# Editing a nanobody against a bacterial DUF5615 protein

The target was a bacterial DUF5615 domain-containing protein.

Target sequence: MRILLDENFPVDFAKLLVGDEVTTLHVHNLGWSGIKNGELLRRASRVCEVFVTLDRNLEFQQNTKVLPFGVVVLCARSNRIADLTPYIHSLLEAANRVAPGQIETVRV

Starting nanobody, numbered sequentially rather than by an antibody scheme: EVQLVESGGGLVQPGRSLTLSCAASGFTSSISWMGWYRQAPGKQRELVAAIYEETIYYADSVKGRFTISRDNAKNSIYLQMNSLRPEDTALYYCAAVLADTDEVYWGQGTQVTVSS

Folding the sequences together gives this model.
């Protein structure tokens, strides 16, 4: 399973978000920084089964039901790595559950 | 300087137990999160177990066999590994995240080999 983190995550968080049969990619490491949401989601469909974002408003701004991948929204206090690490396990579990066109929300 | 030092690895037979230790020193702020990762030959690094405040996490492959614990006074974490299997063979790393920085600190790892 391939997870793609959006550009708002610290790049080093991808190194912590790894597991058995789980590969984590980051928009920055793919050279996709600054790409607009429509093009970003189009490119994401070719590289991941799960897209992870901090943007709680994605489902109100984009038609997520037609996406060929699942979306996980992380409701964290900030994008600082210390505020993200408590969610690693829940994030991995949500990524395994979420189906294409669905959104799973992770909160503390 | 911040250091994480793992110990307790070794060669053991299947079904046996090991206890890994990770001692942390040189910190300028509190540790908010600590975890154990492992990397088998030819595989990517994976999360095994982690601890954040009162919350503990285990990978499905180790639930019921491994137990993580923490000694806050010593800034140390431990991994009790029971019922070891050949699939548990890996280099085991400790990782830590400080409360006030975006830095991740890694130890150099301790080798665990489970073989007949």
């Amino acid at each position: 399973m391939r997870i793609l983190l959006d550009e708002n995550f610290p790049v080093d968080f991808a190194k912590l978000l790894v597991g058995d049969e789980v590969t984590t990619l980051h928009v920055h490491n793919l050279g996709w920084s600054g790409i607009k949401n429509g093009e970003l989601l189009r490119r994401a469909s070719r590289v991941c089964e799960v897209f992870v974002t901090l943007d709680r408003n994605l489902e109100f701004q984009q038609n997520t039901k037609v996406l060929p991948f699942g979306v996980v929204v992380l409701c964290a206090r900030s994008n600082r790595i210390a505020d993200l690490t408590p969610y690693i396990h829940s994030l991995l579990e949500a990524a395994n559950r979420v189906a294409p066109g669905q959104i799973e929300t992770v909160r503390v | 300087e911040v250091q994480l030092v793992e110990s307790g690895g070794g060669l053991v037979q299947p079904g046996r137990s090991l206890t890994l230790s990770c001692a942390a020193s040189g910190f300028t702020s509190s540790i908010s999160w600590m975890g154990w990762y492992r990397q088998a030959p030819g595989k990517q690094r994976e999360l095994v177990a982690a601890i954040y405040e009162e919350t503990i996490y285990y990978a499905d492959s180790v639930k019921g066999r491994f137990t993580i614990s923490r000694d806050n006074a010593k800034n140390s974490i431990y991994l009790q590994m029971n019922s070891l299997r050949p699939e548990d063979t890996a280099l085991y790393y400790c990782a830590a995240v400080l409360a006030d920085t975006d830095e991740v600190y890694w130890g150099q790892g301790t080798q665990v080999t489970v073989s007949s």

Every structure and every effect on binding here came from computation, not from an experiment.

## CDR1 and CDR3

Let's begin with round one, W33H+T101F+D102L, which scored far below the starting nanobody, our working design. Trp33 in CDR1 had rested against the target's Leu16, Thr85 and Ile88. In CDR3, Thr101 had only grazed the target, while Asp102 had met target Arg80 and hydrogen-bonded to the backbone of target Ile81. Afterward, the model could not place the binder reliably. The smaller ring or the lost carboxylate may have been responsible.

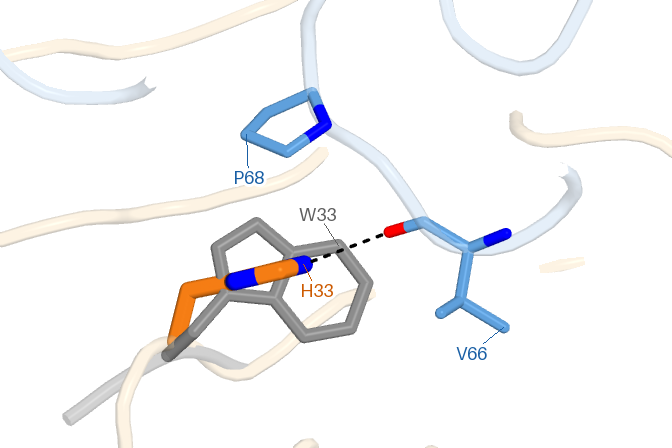
W33H near target Val66 and Pro68, with the old binder laid onto the new pose, the old side chain gray, the new one orange and target residues blue. The close-ups each come from a single predicted structure, whose polar contacts are dashed; some don't hold up in repeat predictions, and the text doesn't count them.

In round two, V97L+L98H, computed binding went down sharply. Within CDR3, Val97 had nestled against the target's Ile81, Ala82 and Thr85, whereas Leu98 had merely brushed Ala82. That made position 97 the likelier cause, though the new pose was too uncertain to tell.

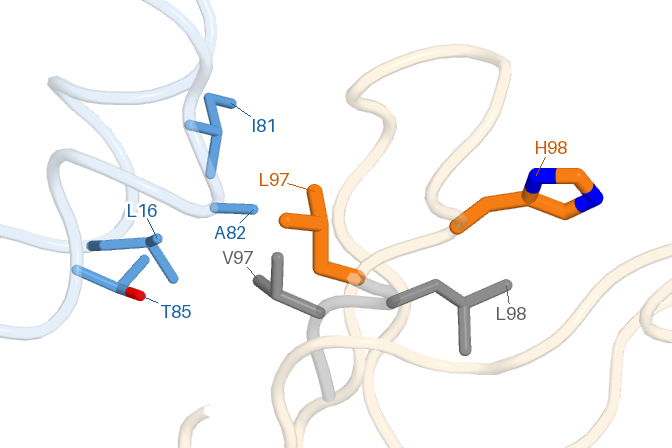
V97L+L98H with target Leu16, Ile81, Ala82 and Thr85.

Round three, S32D+V104Y, was predicted to bind much more weakly. Ser32 in CDR1 had hardly reached target Ala82, but Val104 in CDR3 had sat against target Leu16 and Ile81. No dependable pose emerged. Tyrosine may have been too bulky for that hydrophobic patch, or the new charge unwelcome.

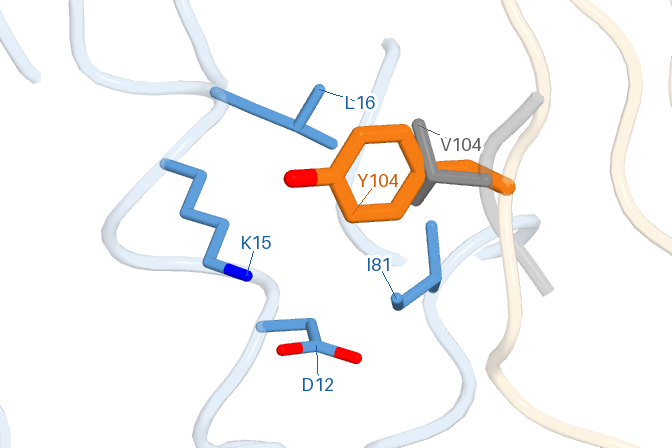
V104Y with target Asp12, Lys15, Leu16 and Ile81.

Round four was V97I alone, and predicted affinity was far lower. Notice how small the edit was: isoleucine kept valine's branching and added one carbon. Yet the fit against target Ile81, Ala82 and Thr85 gave way to an uncertain pose, suggesting very little spare room.

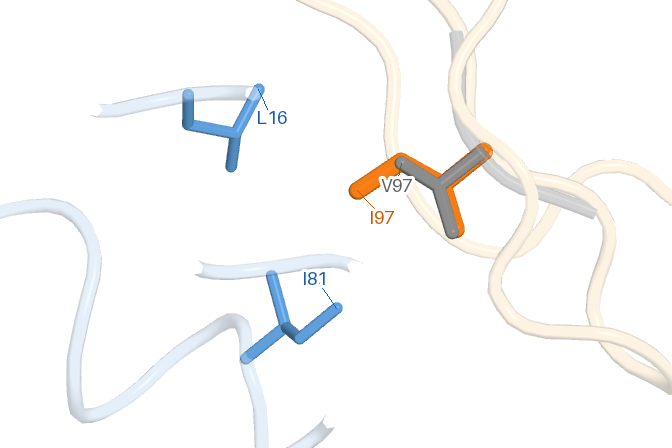
V97I near target Leu16 and Ile81, with the old binder overlaid on the new pose.

## The aromatic side chains and CDR3

With Y52E+V104W, round five scored far below the working design. Tyr52 in CDR2 had leaned on target Pro86, a common pairing of rings, and binder Val104 had covered target Leu16 and Ile81. The model settled on no clear arrangement. A large aromatic at 104 was again a suspect, but again it came with another edit.

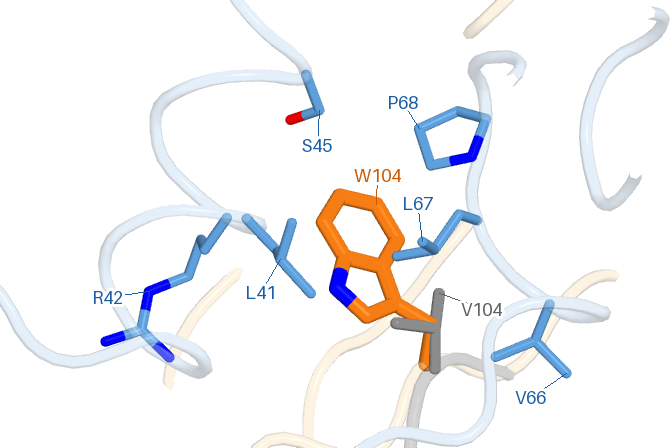
V104W near target Leu41, Arg42, Val66 and Leu67, with the old binder superimposed on the new pose.

In round six, W33F by itself, computed binding went down. Phenylalanine kept an aromatic ring at the position that had faced target Leu16, Thr85 and Ile88, but the pose became unreliable. Apparently, being aromatic was not enough here, and tryptophan's size or polar NH may have mattered.

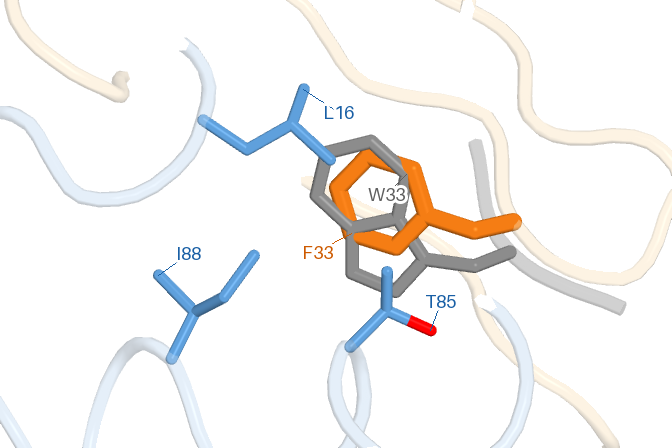
W33F with target Leu16, Thr85 and Ile88.

Round seven, S32N+Y57I, was much less likely to bind, by the model. Binder Ser32 had been peripheral, while Tyr57 in CDR2 had lain against target His89. A branched hydrocarbon may have suited that polar ring poorly, though there was no trustworthy complex to check.

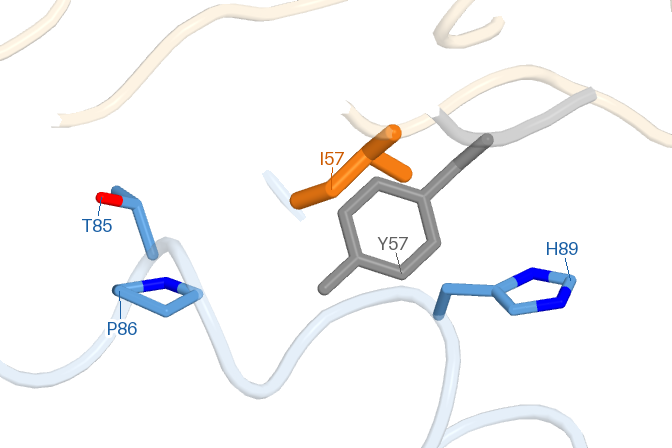
Y57I with target Thr85, Pro86 and His89.

For Y52L+D102I, in round eight, predicted affinity was much lower. The binder gave up both the ring against target Pro86 and the aspartate that had bonded to the backbone of target Ile81. Its new placement was doubtful, but an isoleucine side chain could not have made that hydrogen bond in any pose.

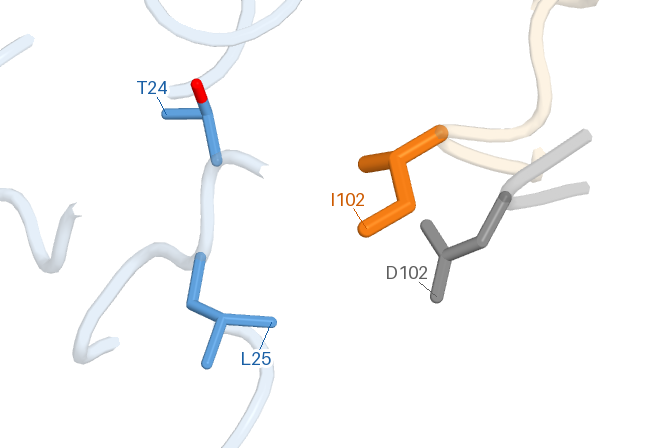
D102I near target Thr24 and Leu25, with the old binder laid over the new pose.

Round nine combined Y57I+D102V+V104L and scored far below the working design. These edits changed the partners of target His89, Arg80, Ile81 and Leu16 all at once. With no credible pose left, the cost could not be pinned on any one of them.

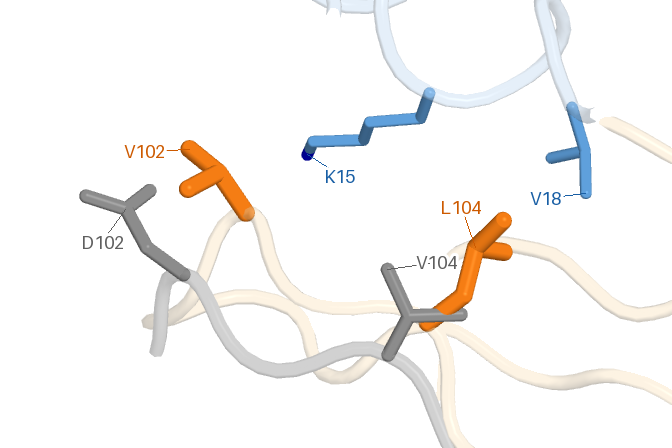
D102V+V104L near target Lys15 and Val18, with the old binder overlaid on the new pose.

In round ten, V97W, computed binding fell steeply. The largest side chain replaced the valine beside target Ile81, Ala82 and Thr85, and the binder lost its defined position. As with isoleucine, crowding was the natural inference.

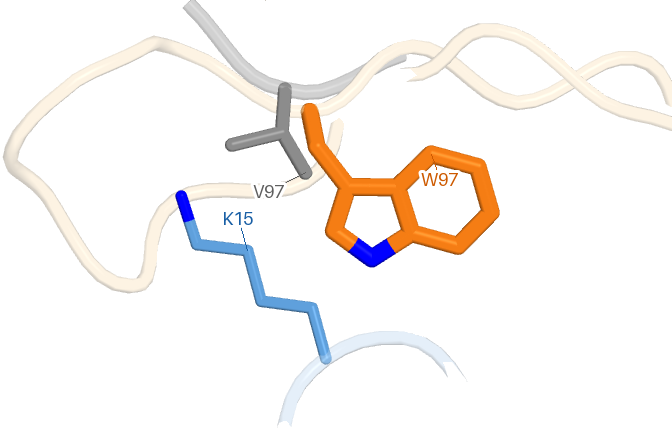
V97W near target Lys15, with the old binder superimposed on the new pose.

Round eleven, W33H+Y52L, was predicted to bind more weakly. Both edits shrank side chains that had covered the target's helical surface around Thr85, Pro86 and Ile88, perhaps leaving too little contact, and the resulting pose was uncertain. So the working design was still the starting nanobody.

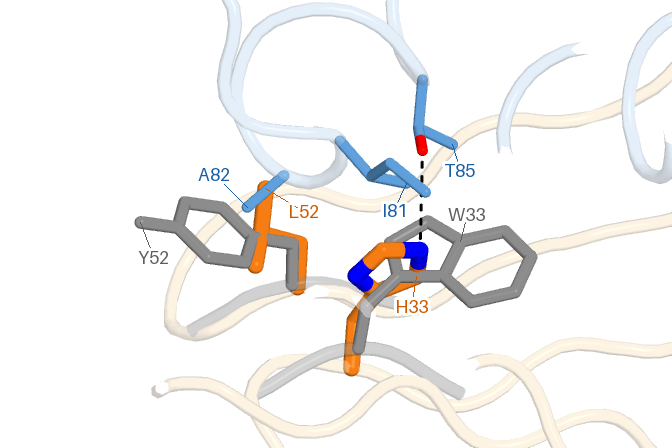
W33H+Y52L near target Ile81, Ala82 and Thr85, with the old binder laid onto the new pose.

## CDR2 and the neighbouring loops

Round twelve, E53G, scored above the working design and replaced it. Neither glutamate nor glycine at this CDR2 position touched the target steadily. The changes appeared in CDR3: binder Asp102 reached target Pro10, and binder Val104 gained packing and a backbone hydrogen bond with target Asp12 while leaving Ile81. Binder Val97 also let go of target Thr85. Glycine's flexibility or the removed charge might have let the loops resettle, but the contacts offered no direct explanation.

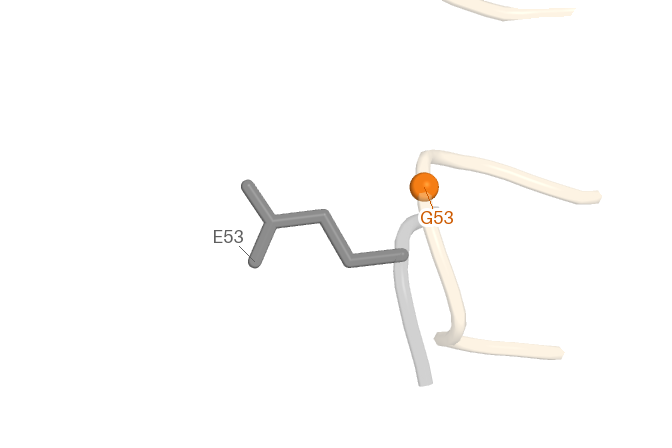
E53G, with no target residue near enough to be drawn.

On that background, round thirteen made W33N+D100W+V104N, and predicted affinity was far lower. Small, polar asparagines replaced binder Trp33 and Val104, both of which had touched target Leu16. Asp100 in CDR3 had hydrogen-bonded through its backbone to target Arg80. Lost hydrophobic cover was a plausible cause, although the new complex was too uncertain to read.

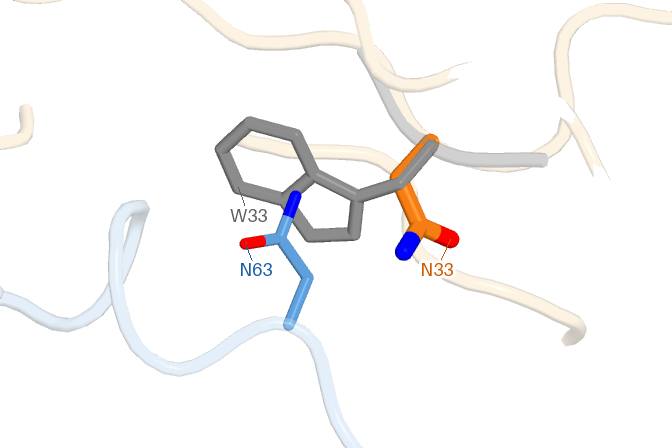
W33N near target Asn63, with the old binder overlaid on the new pose.

In round fourteen, W33Y+Y52F, computed binding went down. This time we had a pose to inspect. Binder Tyr33 kept target Thr85 and Ile88 but lost Leu16, while Phe52 stayed against target Pro86. Binder Asp102 exchanged target Pro10 for Arg80 and a hydrogen bond to the Ala82 backbone. Binder Val104 regained target Ile81 but lost its hydrogen bond to Asp12. The losses may have outweighed the gains, and neither edit was kept.

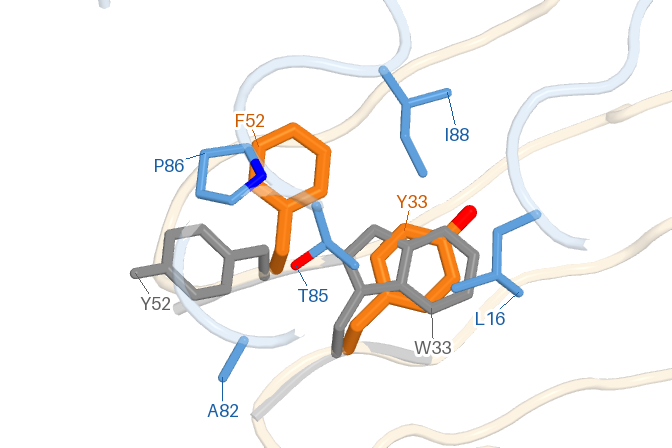
W33Y+Y52F with target Leu16, Ala82, Thr85, Pro86 and Ile88.

Round fifteen, Y57T+V97F+T101E, left the nanobody much less likely to bind, by the model. Binder Tyr57 had met target His89, Val97 had met target Ile81, and Thr101 had only skimmed the surface. No convincing pose survived. That agreed with crowding at 97, without clearing the other edits.

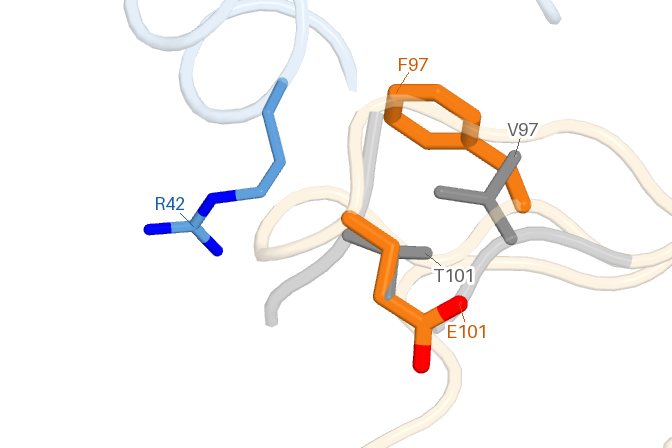
V97F+T101E near target Arg42, with the old binder laid over the new pose.

Round sixteen, W33Y+Y52D+L98D, was predicted to bind much more tightly, and all three edits joined E53G in the working design. Binder Tyr33 touched target Leu16, Thr85 and Ile88, just as tryptophan had. Binder Asp52 kept the contact with target Pro86 and added a hydrogen bond to Thr85, a natural role for a short carboxylate beside a threonine. Binder Asp98 made no lasting contact, where leucine had grazed target Ala82.

Now compare round fourteen. It shared W33Y and the same shifts around binder Asp102 and Val104, so those alone could not explain the gain. The difference lay with Asp52, Asp98 or both. The new hydrogen bond was an appealing explanation, but an indirect effect of Asp98 on CDR3 remained possible.

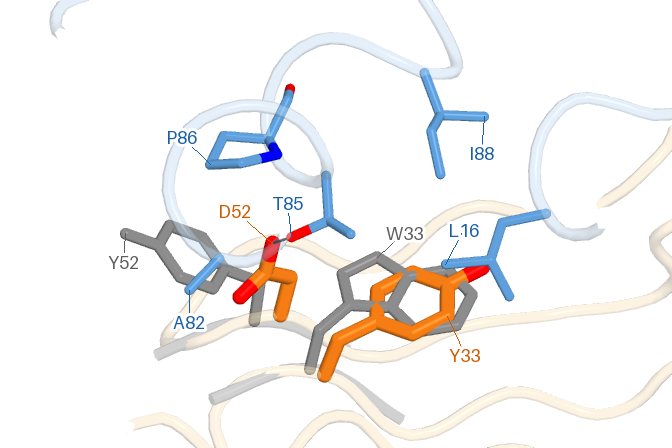
W33Y+Y52D with target Leu16, Ala82, Thr85, Pro86 and Ile88.

## Around the target's Ala82, His89 and Asp12

Round seventeen, S32A, scored about level with the working design and was not carried forward. Alanine settled against target Ala82, which serine had scarcely reached. That small nonpolar contact apparently added little.

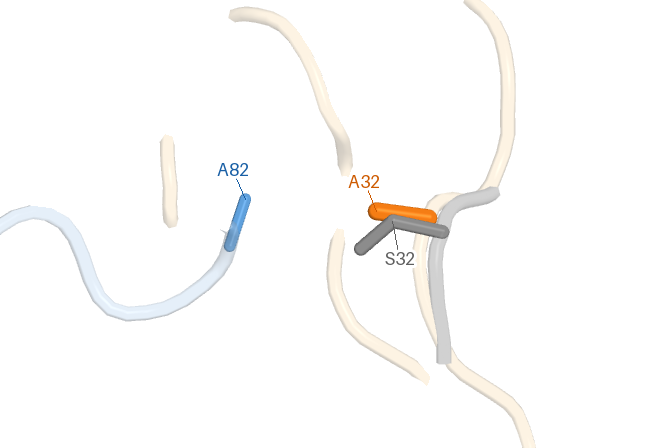
S32A with target Ala82.

In round eighteen, Y57N+V104I, predicted affinity was higher, and both edits were kept. Binder Asn57 still touched target His89, so that contact did not require a ring. Binder Ile104 held on to target Leu16 and Ile81 and also pressed against Asp12. Its extra carbon may have filled the patch better, but neither edit was tested alone.

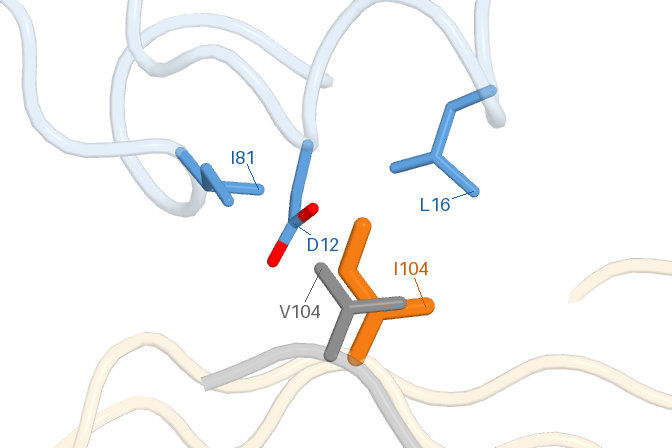
V104I with target Asp12, Leu16 and Ile81.

## The whole interface

The design from round eighteen was the best overall. It carried W33Y+Y52D+E53G+Y57N+L98D+V104I, scored far above the start, and had a confidently predicted interface.

Final nanobody: EVQLVESGGGLVQPGRSLTLSCAASGFTSSISYMGWYRQAPGKQRELVAAIDGETINYADSVKGRFTISRDNAKNSIYLQMNSLRPEDTALYYCAAVDADTDEIYWGQGTQVTVSS

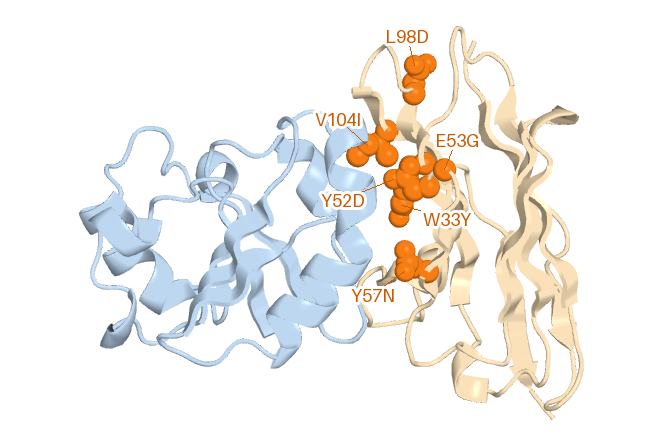
The whole final complex, with the target pale blue, the binder pale orange and side chains that differ from the start as orange spheres.

So what did this target want from a binder? The predictions favored closely fitted cover for its Leu16, Ile81, Ala82 and Ile88. At binder position 33, that meant tryptophan, or tyrosine when accompanied by Asp52 and Asp98. At 97 it meant valine, and at 104 valine or isoleucine.

Around that core, they favored short polar side chains. Binder Asp52 hydrogen-bonded to target Thr85, and Asn57 met target His89. Binder Asp102 formed a salt bridge with target Arg80 and hydrogen bonds to the backbone of Ile81 and Ala82, while the backbone of binder Ala99 also held Arg80. Glycine was preferred to glutamate at binder position 53, despite making no steady contact.

The unedited framework carried part of the interface too. Its Tyr37, Gln44 and Leu47 hydrogen-bonded to the target backbone at Leu16, Val22 and Val18, respectively, and its Trp106 lay against target Lys15 and Leu16.

As for what to avoid in the binder, the predictions argued most clearly against enlarging Val97, and also against phenylalanine at 33. Less certainly, because these edits came only in combinations, they disfavored histidine or asparagine at 33, isoleucine or threonine at 57, large aromatics at 104, and hydrophobic replacements for Asp102.